# Reshaping a nanobody against a Carnobacterium DUF4318 protein

Our target was a DUF4318 domain-containing protein from Carnobacterium, and the sequence we used may be just one domain of it. The site spanned its N-terminal strand, neighboring strands and loops, and part of a helix.

Here is the target: MKKGFLIDLVDTIPNNPTDDFICRLIEKQCNRDNEKVVFIQREKPIRFCLNDQITYEATLTLTNRAGQLVFCKEI

And here is the starting nanobody: QVQLVETGGGLVQAGGSLRLSCAASGRTSGIYVMAWFRQAPGTEREFVALIKWEGFTFYADSVKGRFVISRDNDKNMAYLQMNSLKSEDTAIYYCGAVRRKSRVIPLDSGYFDYWGQGTQVTVSS

This is the structural model for those sequences.
Amino acid sequence: MKKGFLIDLVDTIPNNPTDDFICRLIEKQCNRDNEKVVFIQREKPIRFCLNDQITYEATLTLTNRAGQLVFCKEI
Amino acid sequence: QVQLVETGGGLVQAGGSLRLSCAASGRTSGIYVMAWFRQAPGTEREFVALIKWEGFTFYADSVKGRFVISRDNDKNMAYLQMNSLKSEDTAIYYCGAVRRKSRVIPLDSGYFDYWGQGTQVTVSS
């Protein structure tokens, strides 16, 4: 399985969030973690490079509750 | 400070089912994430499934739709119901745990602080 990470959307997010909303969440989290993010594509399939090293594809994943997670899969 | 013990492994035929249990003891208050990883010979320990305190779950693509993770926070237990087992599921299954709440959850074994000793699952054809 390819390596990846989850971003926990602790707060309720809108049903069917926009691609821009997802990208801004990723940017916020990377800025908080002091990591450089450069988007290759800001619309689905959302893709970004982290620290000029690893490229990720981001998808919104449903949970078994009303919460959602962003899954960043290494590509 | 936290001990994890896996049970429920064994030999099962392809297409069969198995239920793994992970019991946490010691300083168990605040275990935020419990997870199952597995390791086949000659491979890295790979992510299978995780469950957060609030009940949110996430699964590896290879097990999605076949495996169900659950937890009982009062008993400090996590469970992995494994259905429609395939020979590729043969591995030692490890329970992992993290106490600290984090917005970012890496899916690699290095993120997890506590581990059990593992339980063998063998799927025969």

Numbering runs sequentially along each chain, without an antibody scheme. Every structure and outcome you will meet was computed, and none was confirmed by experiment.

At the start, the binder's CDR3 ran alongside the target's first strand, with Arg103, Ile105 and Leu107 making backbone hydrogen bonds to Asp8, Leu6 and Gly4, respectively. CDR2 lay over the adjacent strands and loop. A script chose the mutations, and each design was built on, and compared with, the current lead.

## CDR2 and the strand edge

We began with F56T, which ranked better and became the current lead. In CDR2, Phe56 had rested against the target's Thr63, Arg65 and Gly67. Threonine kept Thr63 and exchanged the others for Leu69. A compact, branched side chain may sit more comfortably beside this loop than a large ring.

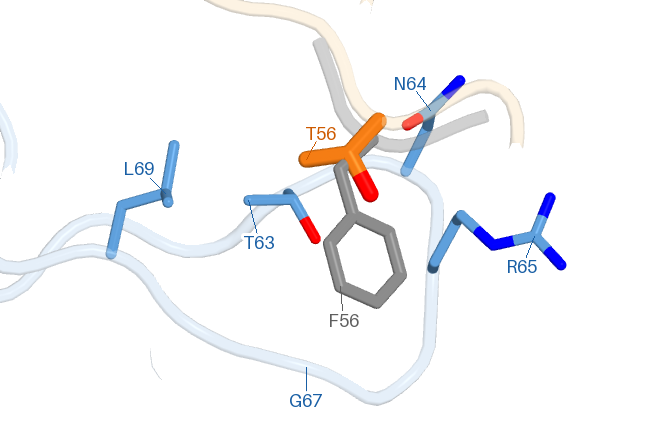
F56T beside target Thr63, Arg65, Gly67 and Leu69, with the old side chain in gray, the new one in orange and target residues in blue. These views use one predicted model apiece and draw its polar contacts as dashes; the discussion ignores those that don't recur across predictions.

With E54S + I105M, predicted affinity decreased sharply. The binder's Glu54 had formed a backbone hydrogen bond with the target's Arg65, whereas serine only grazed Ala66. Met105 kept the backbone bond to the target's Leu6 and leaned on Leu6 and Asp8, but the binder's Leu50 lost its contact with Leu6. Either mutation could have contributed.

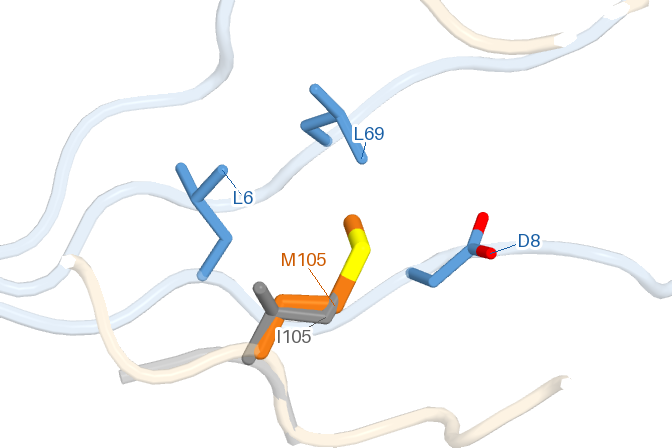
I105M near target Leu6, Asp8 and Leu69.

I105M on its own ranked worse, though less severely. Methionine again kept the backbone bond and touched the target's Leu6, and the binder's Arg103 gained contact with Ile7. Once more Leu50 came away from Leu6, so the longer side chain may have disturbed local packing. The milder decline suggests that E54S had added to the previous loss.

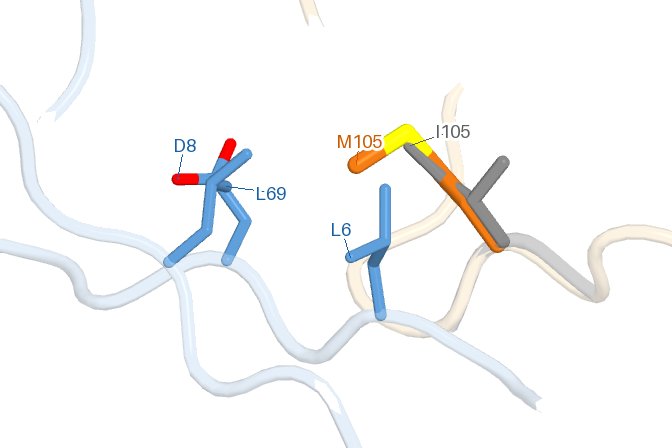
I105M with target Leu6, Asp8 and Leu69.

Next came K52R, and predicted affinity decreased. Lysine and arginine at this CDR2 position both formed a salt bridge with the target's Asp8, but the binder's Thr56 lost its contact with Leu69. Perhaps the bulkier charged group shifted the loop. Conserving a charge did not guarantee conserving the fit.

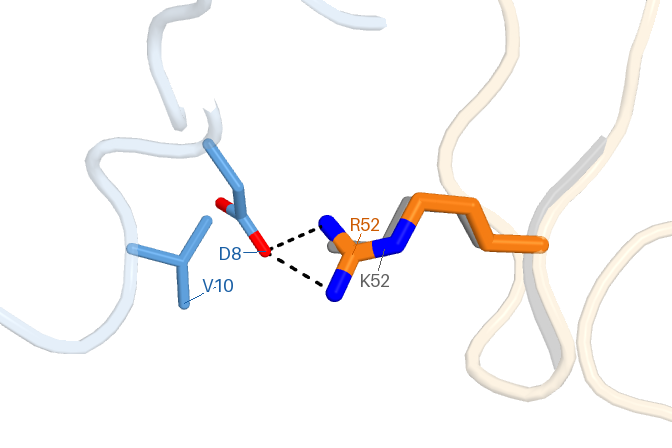
K52R near target Asp8 and Val10.

## Around the target's Asp8 and Leu6

Y32L + F58Y + R103A ranked far worse, and the model could not place the binder reliably. In the current lead, Tyr32 of CDR1 hydrogen-bonded to the target's Asp8, Phe58 of CDR2 covered Leu6, Thr61, Leu69 and Phe71, and Arg103 paired with Asp8 through the backbone. Alanine removed a positive charge near the target's Arg32, but any benefit was hidden in the combination.

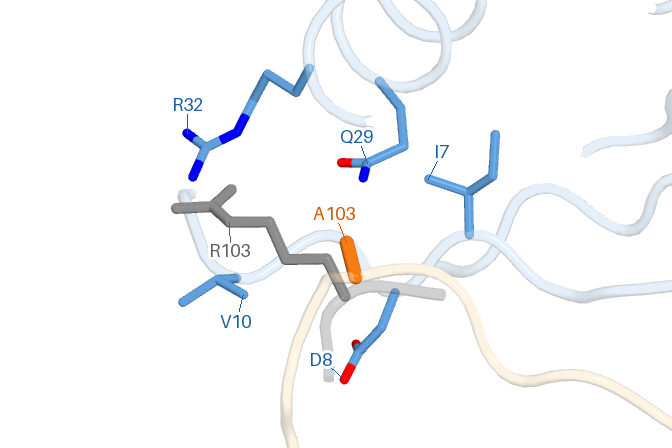
R103A among target Ile7, Asp8, Val10, Gln29 and Arg32.

For F58Y + V104N, predicted affinity decreased steeply, again without a dependable binding geometry. The binder's Val104 had nestled against the target's Phe5 and Gln29. Both mutations put polar groups where nonpolar side chains had made contact, which can be costly without hydrogen-bond partners. F58Y was common to this design and the last, making it a suspect, but it was never tested alone.

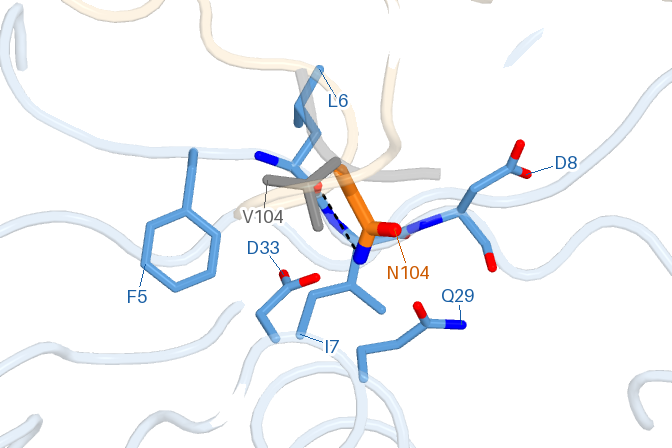
V104N near target Phe5, Ile7, Gln29 and Asp33.

Y32W left the ranking essentially unchanged, so the current lead stayed. Tryptophan gave up the tyrosine's hydrogen bond to the target's Asp8 and found no lasting replacement. That bond apparently contributed little.

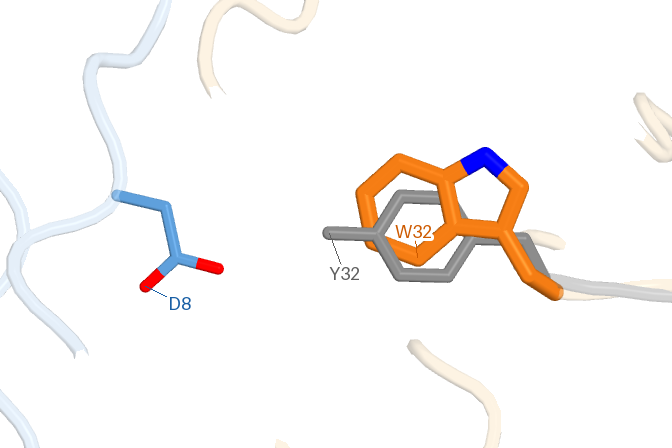
Y32W beside target Asp8.

Predicted affinity also held about level with V33I. Neither valine nor isoleucine at this CDR1 position consistently reached the target. The binder's Arg103 picked up a contact with the target's Ile7, without evident benefit.

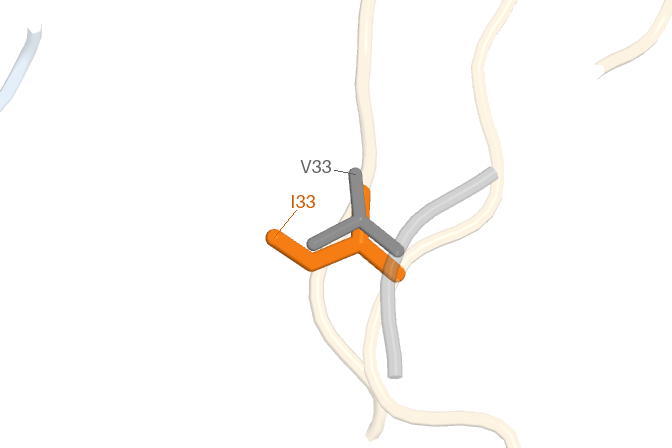
V33I, with no target residue close enough to be drawn.

Then came Y32W + V33L + G110P, which increased predicted affinity and became the current lead. Trp32 merely brushed the target's Asp8, positions 33 and 110 stayed out of regular contact, and the binder's Leu50 lost its hold on Leu6. The contacts do not explain this gain. Proline might have stiffened CDR3, or leucine might have improved the binder's internal packing, but neither was tested separately.

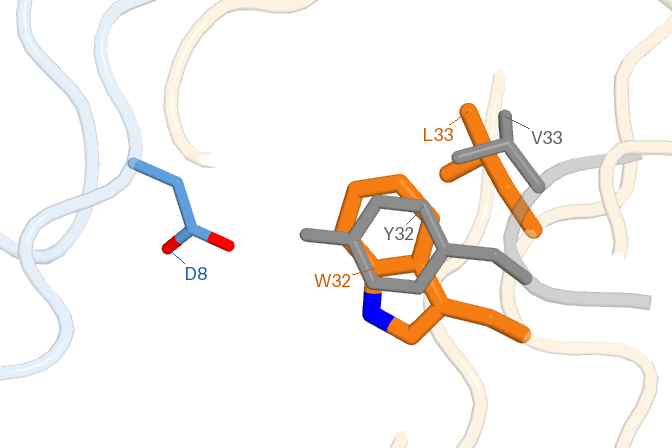
Y32W + V33L near target Asp8.

## The hydrophobic face and the loop beside it

T57V + F58L + L107I ranked far worse, leaving no trustworthy model of the complex. The binder's Thr57 had rested on the target's Asn64 and made a backbone hydrogen bond with it. Phe58 and Leu107 had both met the target's Leu6 and Phe71, with Leu107 also lying against Gly4. All three replacements were hydrophobic, so shape may matter here as well as greasiness, although we could not single out a cause.

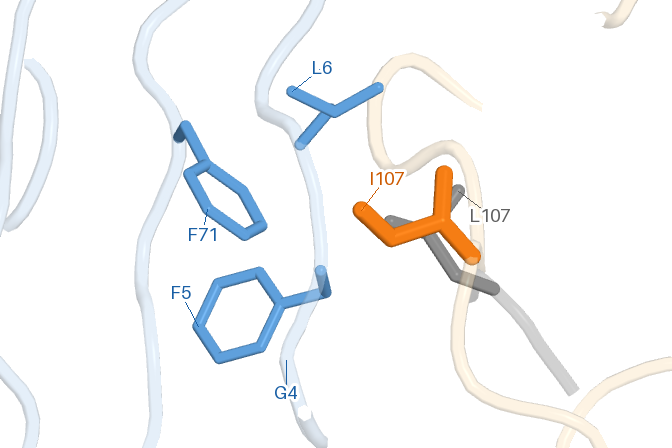
L107I with target Gly4, Phe5, Leu6 and Phe71.

Predicted affinity decreased with F58V + K101W + P106H. Val58 still reached the target's Leu6, Thr61 and Phe71, but no longer Leu69. In CDR3, Lys101 had only skimmed the target's Val10, while tryptophan hydrogen-bonded to Asp8. His106, like proline, stayed at the fringe of the target's Gly4 and Phe5. Reduced coverage by the small valine may have outweighed the new bond.

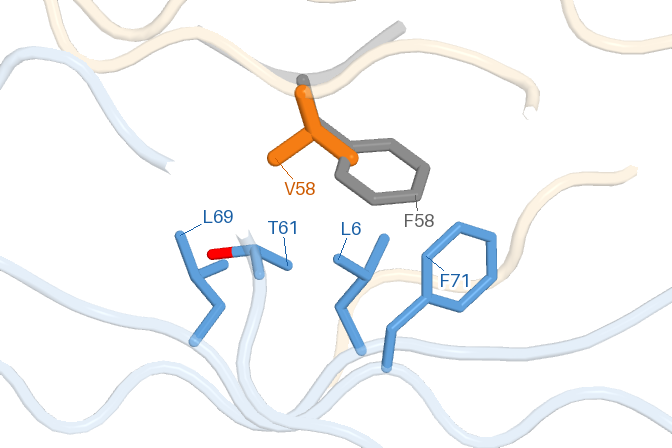
F58V facing target Leu6, Thr61, Leu69 and Phe71.

E54L + G55R ranked worse. The binder's Glu54 and Gly55 had made backbone hydrogen bonds with the target's Arg65 and Asn64, and neither replacement stayed in contact. The damage spread along CDR2: Thr56 left the target's Thr63, Thr57 lost its backbone bond to Asn64, and Phe58 left Leu69, although Leu50 regained Leu6. Glycine permits turns that other residues find difficult, so replacing it may have reshaped the loop. Arginine also brought positive charge toward the target's Arg65.

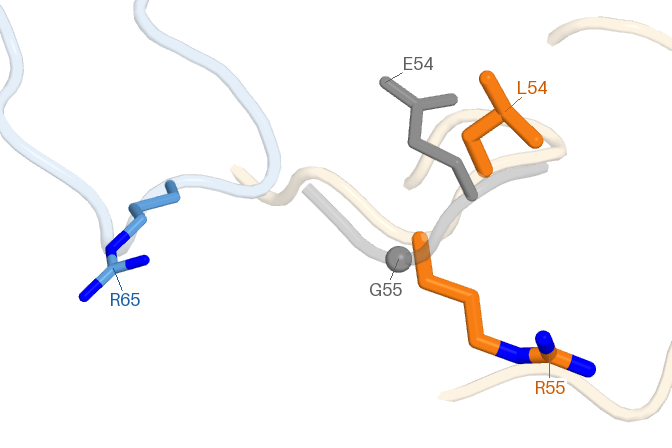
E54L + G55R near target Arg65.

## CDR3 and the target's N-terminus

K52T + D108Y ranked better and took over as the current lead. Thr52 gave up the lysine's salt bridge and packing with the target's Asp8, and Phe58 slipped off Leu69. In CDR3, however, Asp108 had hardly reached the target's Lys3, whereas tyrosine lay against both Lys2 and Lys3. The binder's Leu107 also gained the target's Phe5, and Tyr111 gained Met1. An aromatic ring can rest along the hydrocarbon stems of lysines, which plausibly explains the gain, though the two mutations were not separated.

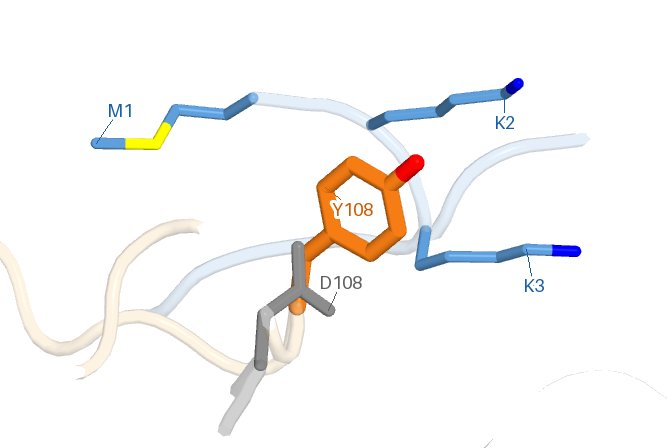
D108Y beside target Met1, Lys2 and Lys3.

I105M returned in this new background, and predicted affinity was about unchanged. Methionine retained isoleucine's backbone bond and packing with the target's Leu6, and added contact with Asp8. The binder's Leu50 had already left Leu6, which may be why the earlier penalty did not recur. Isoleucine stayed.

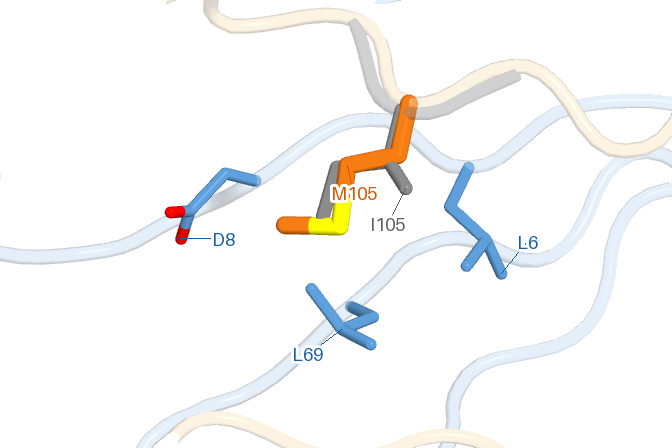
I105M alongside target Leu6, Asp8 and Leu69.

L107D brought a large decrease in predicted affinity, and the binder no longer settled into a credible position. Leucine had made a backbone bond to the target's Gly4 while covering Gly4, Phe5, Leu6 and Phe71. Aspartate would put a short, charged side chain on that nonpolar surface, probably paying heavily to shed its water. This time, a single mutation accounted for the loss.

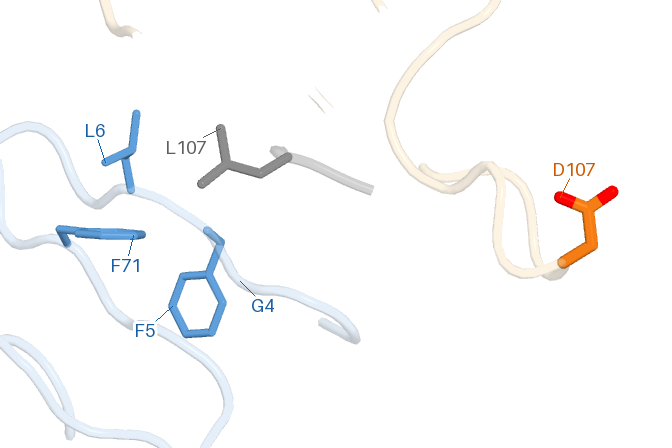
L107D laid onto the earlier design's pose, with target Gly4, Phe5, Leu6 and Phe71.

Y111R ranked about the same and was not kept. The binder's tyrosine had rested on the target's Met1, while arginine made only glancing contact with Glu35, and Arg103 lost touch with Val10. These peripheral contacts seemed to count for little.

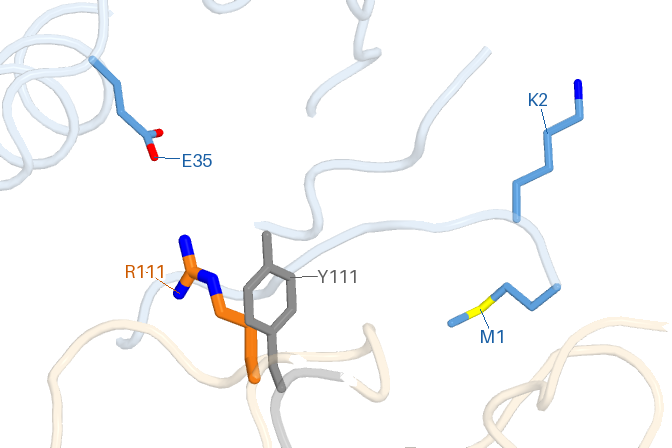
Y111R near target Met1, Lys2 and Glu35.

## What this target wants

The best design overall carried Y32W + V33L + K52T + F56T + D108Y + G110P. It ranked far better than the start, and its predicted interface was moderately confident.

Here is its sequence: QVQLVETGGGLVQAGGSLRLSCAASGRTSGIWLMAWFRQAPGTEREFVALITWEGTTFYADSVKGRFVISRDNDKNMAYLQMNSLKSEDTAIYYCGAVRRKSRVIPLYSPYFDYWGQGTQVTVSS

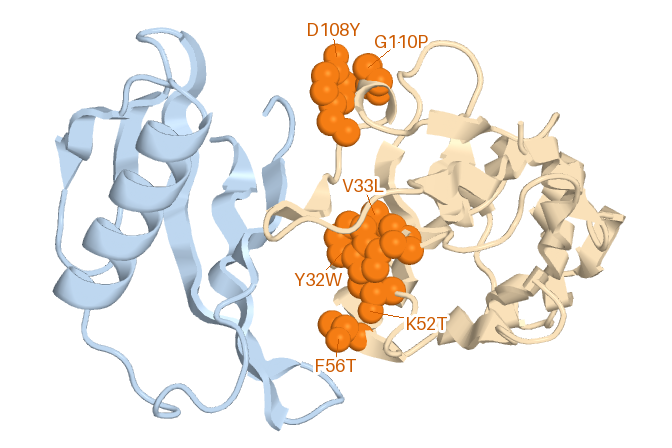
The whole final complex, with the target in pale blue, the binder in pale orange and side chains that differ from the start as orange spheres.

So what did the predictions favor? First, a CDR3 paired through its backbone with the target's first strand, using binder positions 103, 105 and 107. The clearest side-chain preference was at 107, where leucine covered the patch around the target's Leu6 and Phe71. The binder's Phe58 shared that patch, and Val104 met Phe5 and Gln29. Every design that changed either ranked worse, though always alongside other mutations.

Second, they favored a CDR2 that followed the target's loop from Thr63 to Arg65, with Glu54, Gly55 and Thr57 making backbone hydrogen bonds and a compact threonine at 56. They also favored the design with an aromatic Tyr108 against the target's N-terminal lysines. The binder's hydrogen bond from Tyr32 and salt bridge from Lys52, both to the target's Asp8, appeared dispensable.

Above all, the predictions argued against negative charge at binder position 107. More tentatively, they discouraged polar groups at 58 and 104, a smaller side chain at 58, arginine at 52, and disturbing the turn at 54 and 55.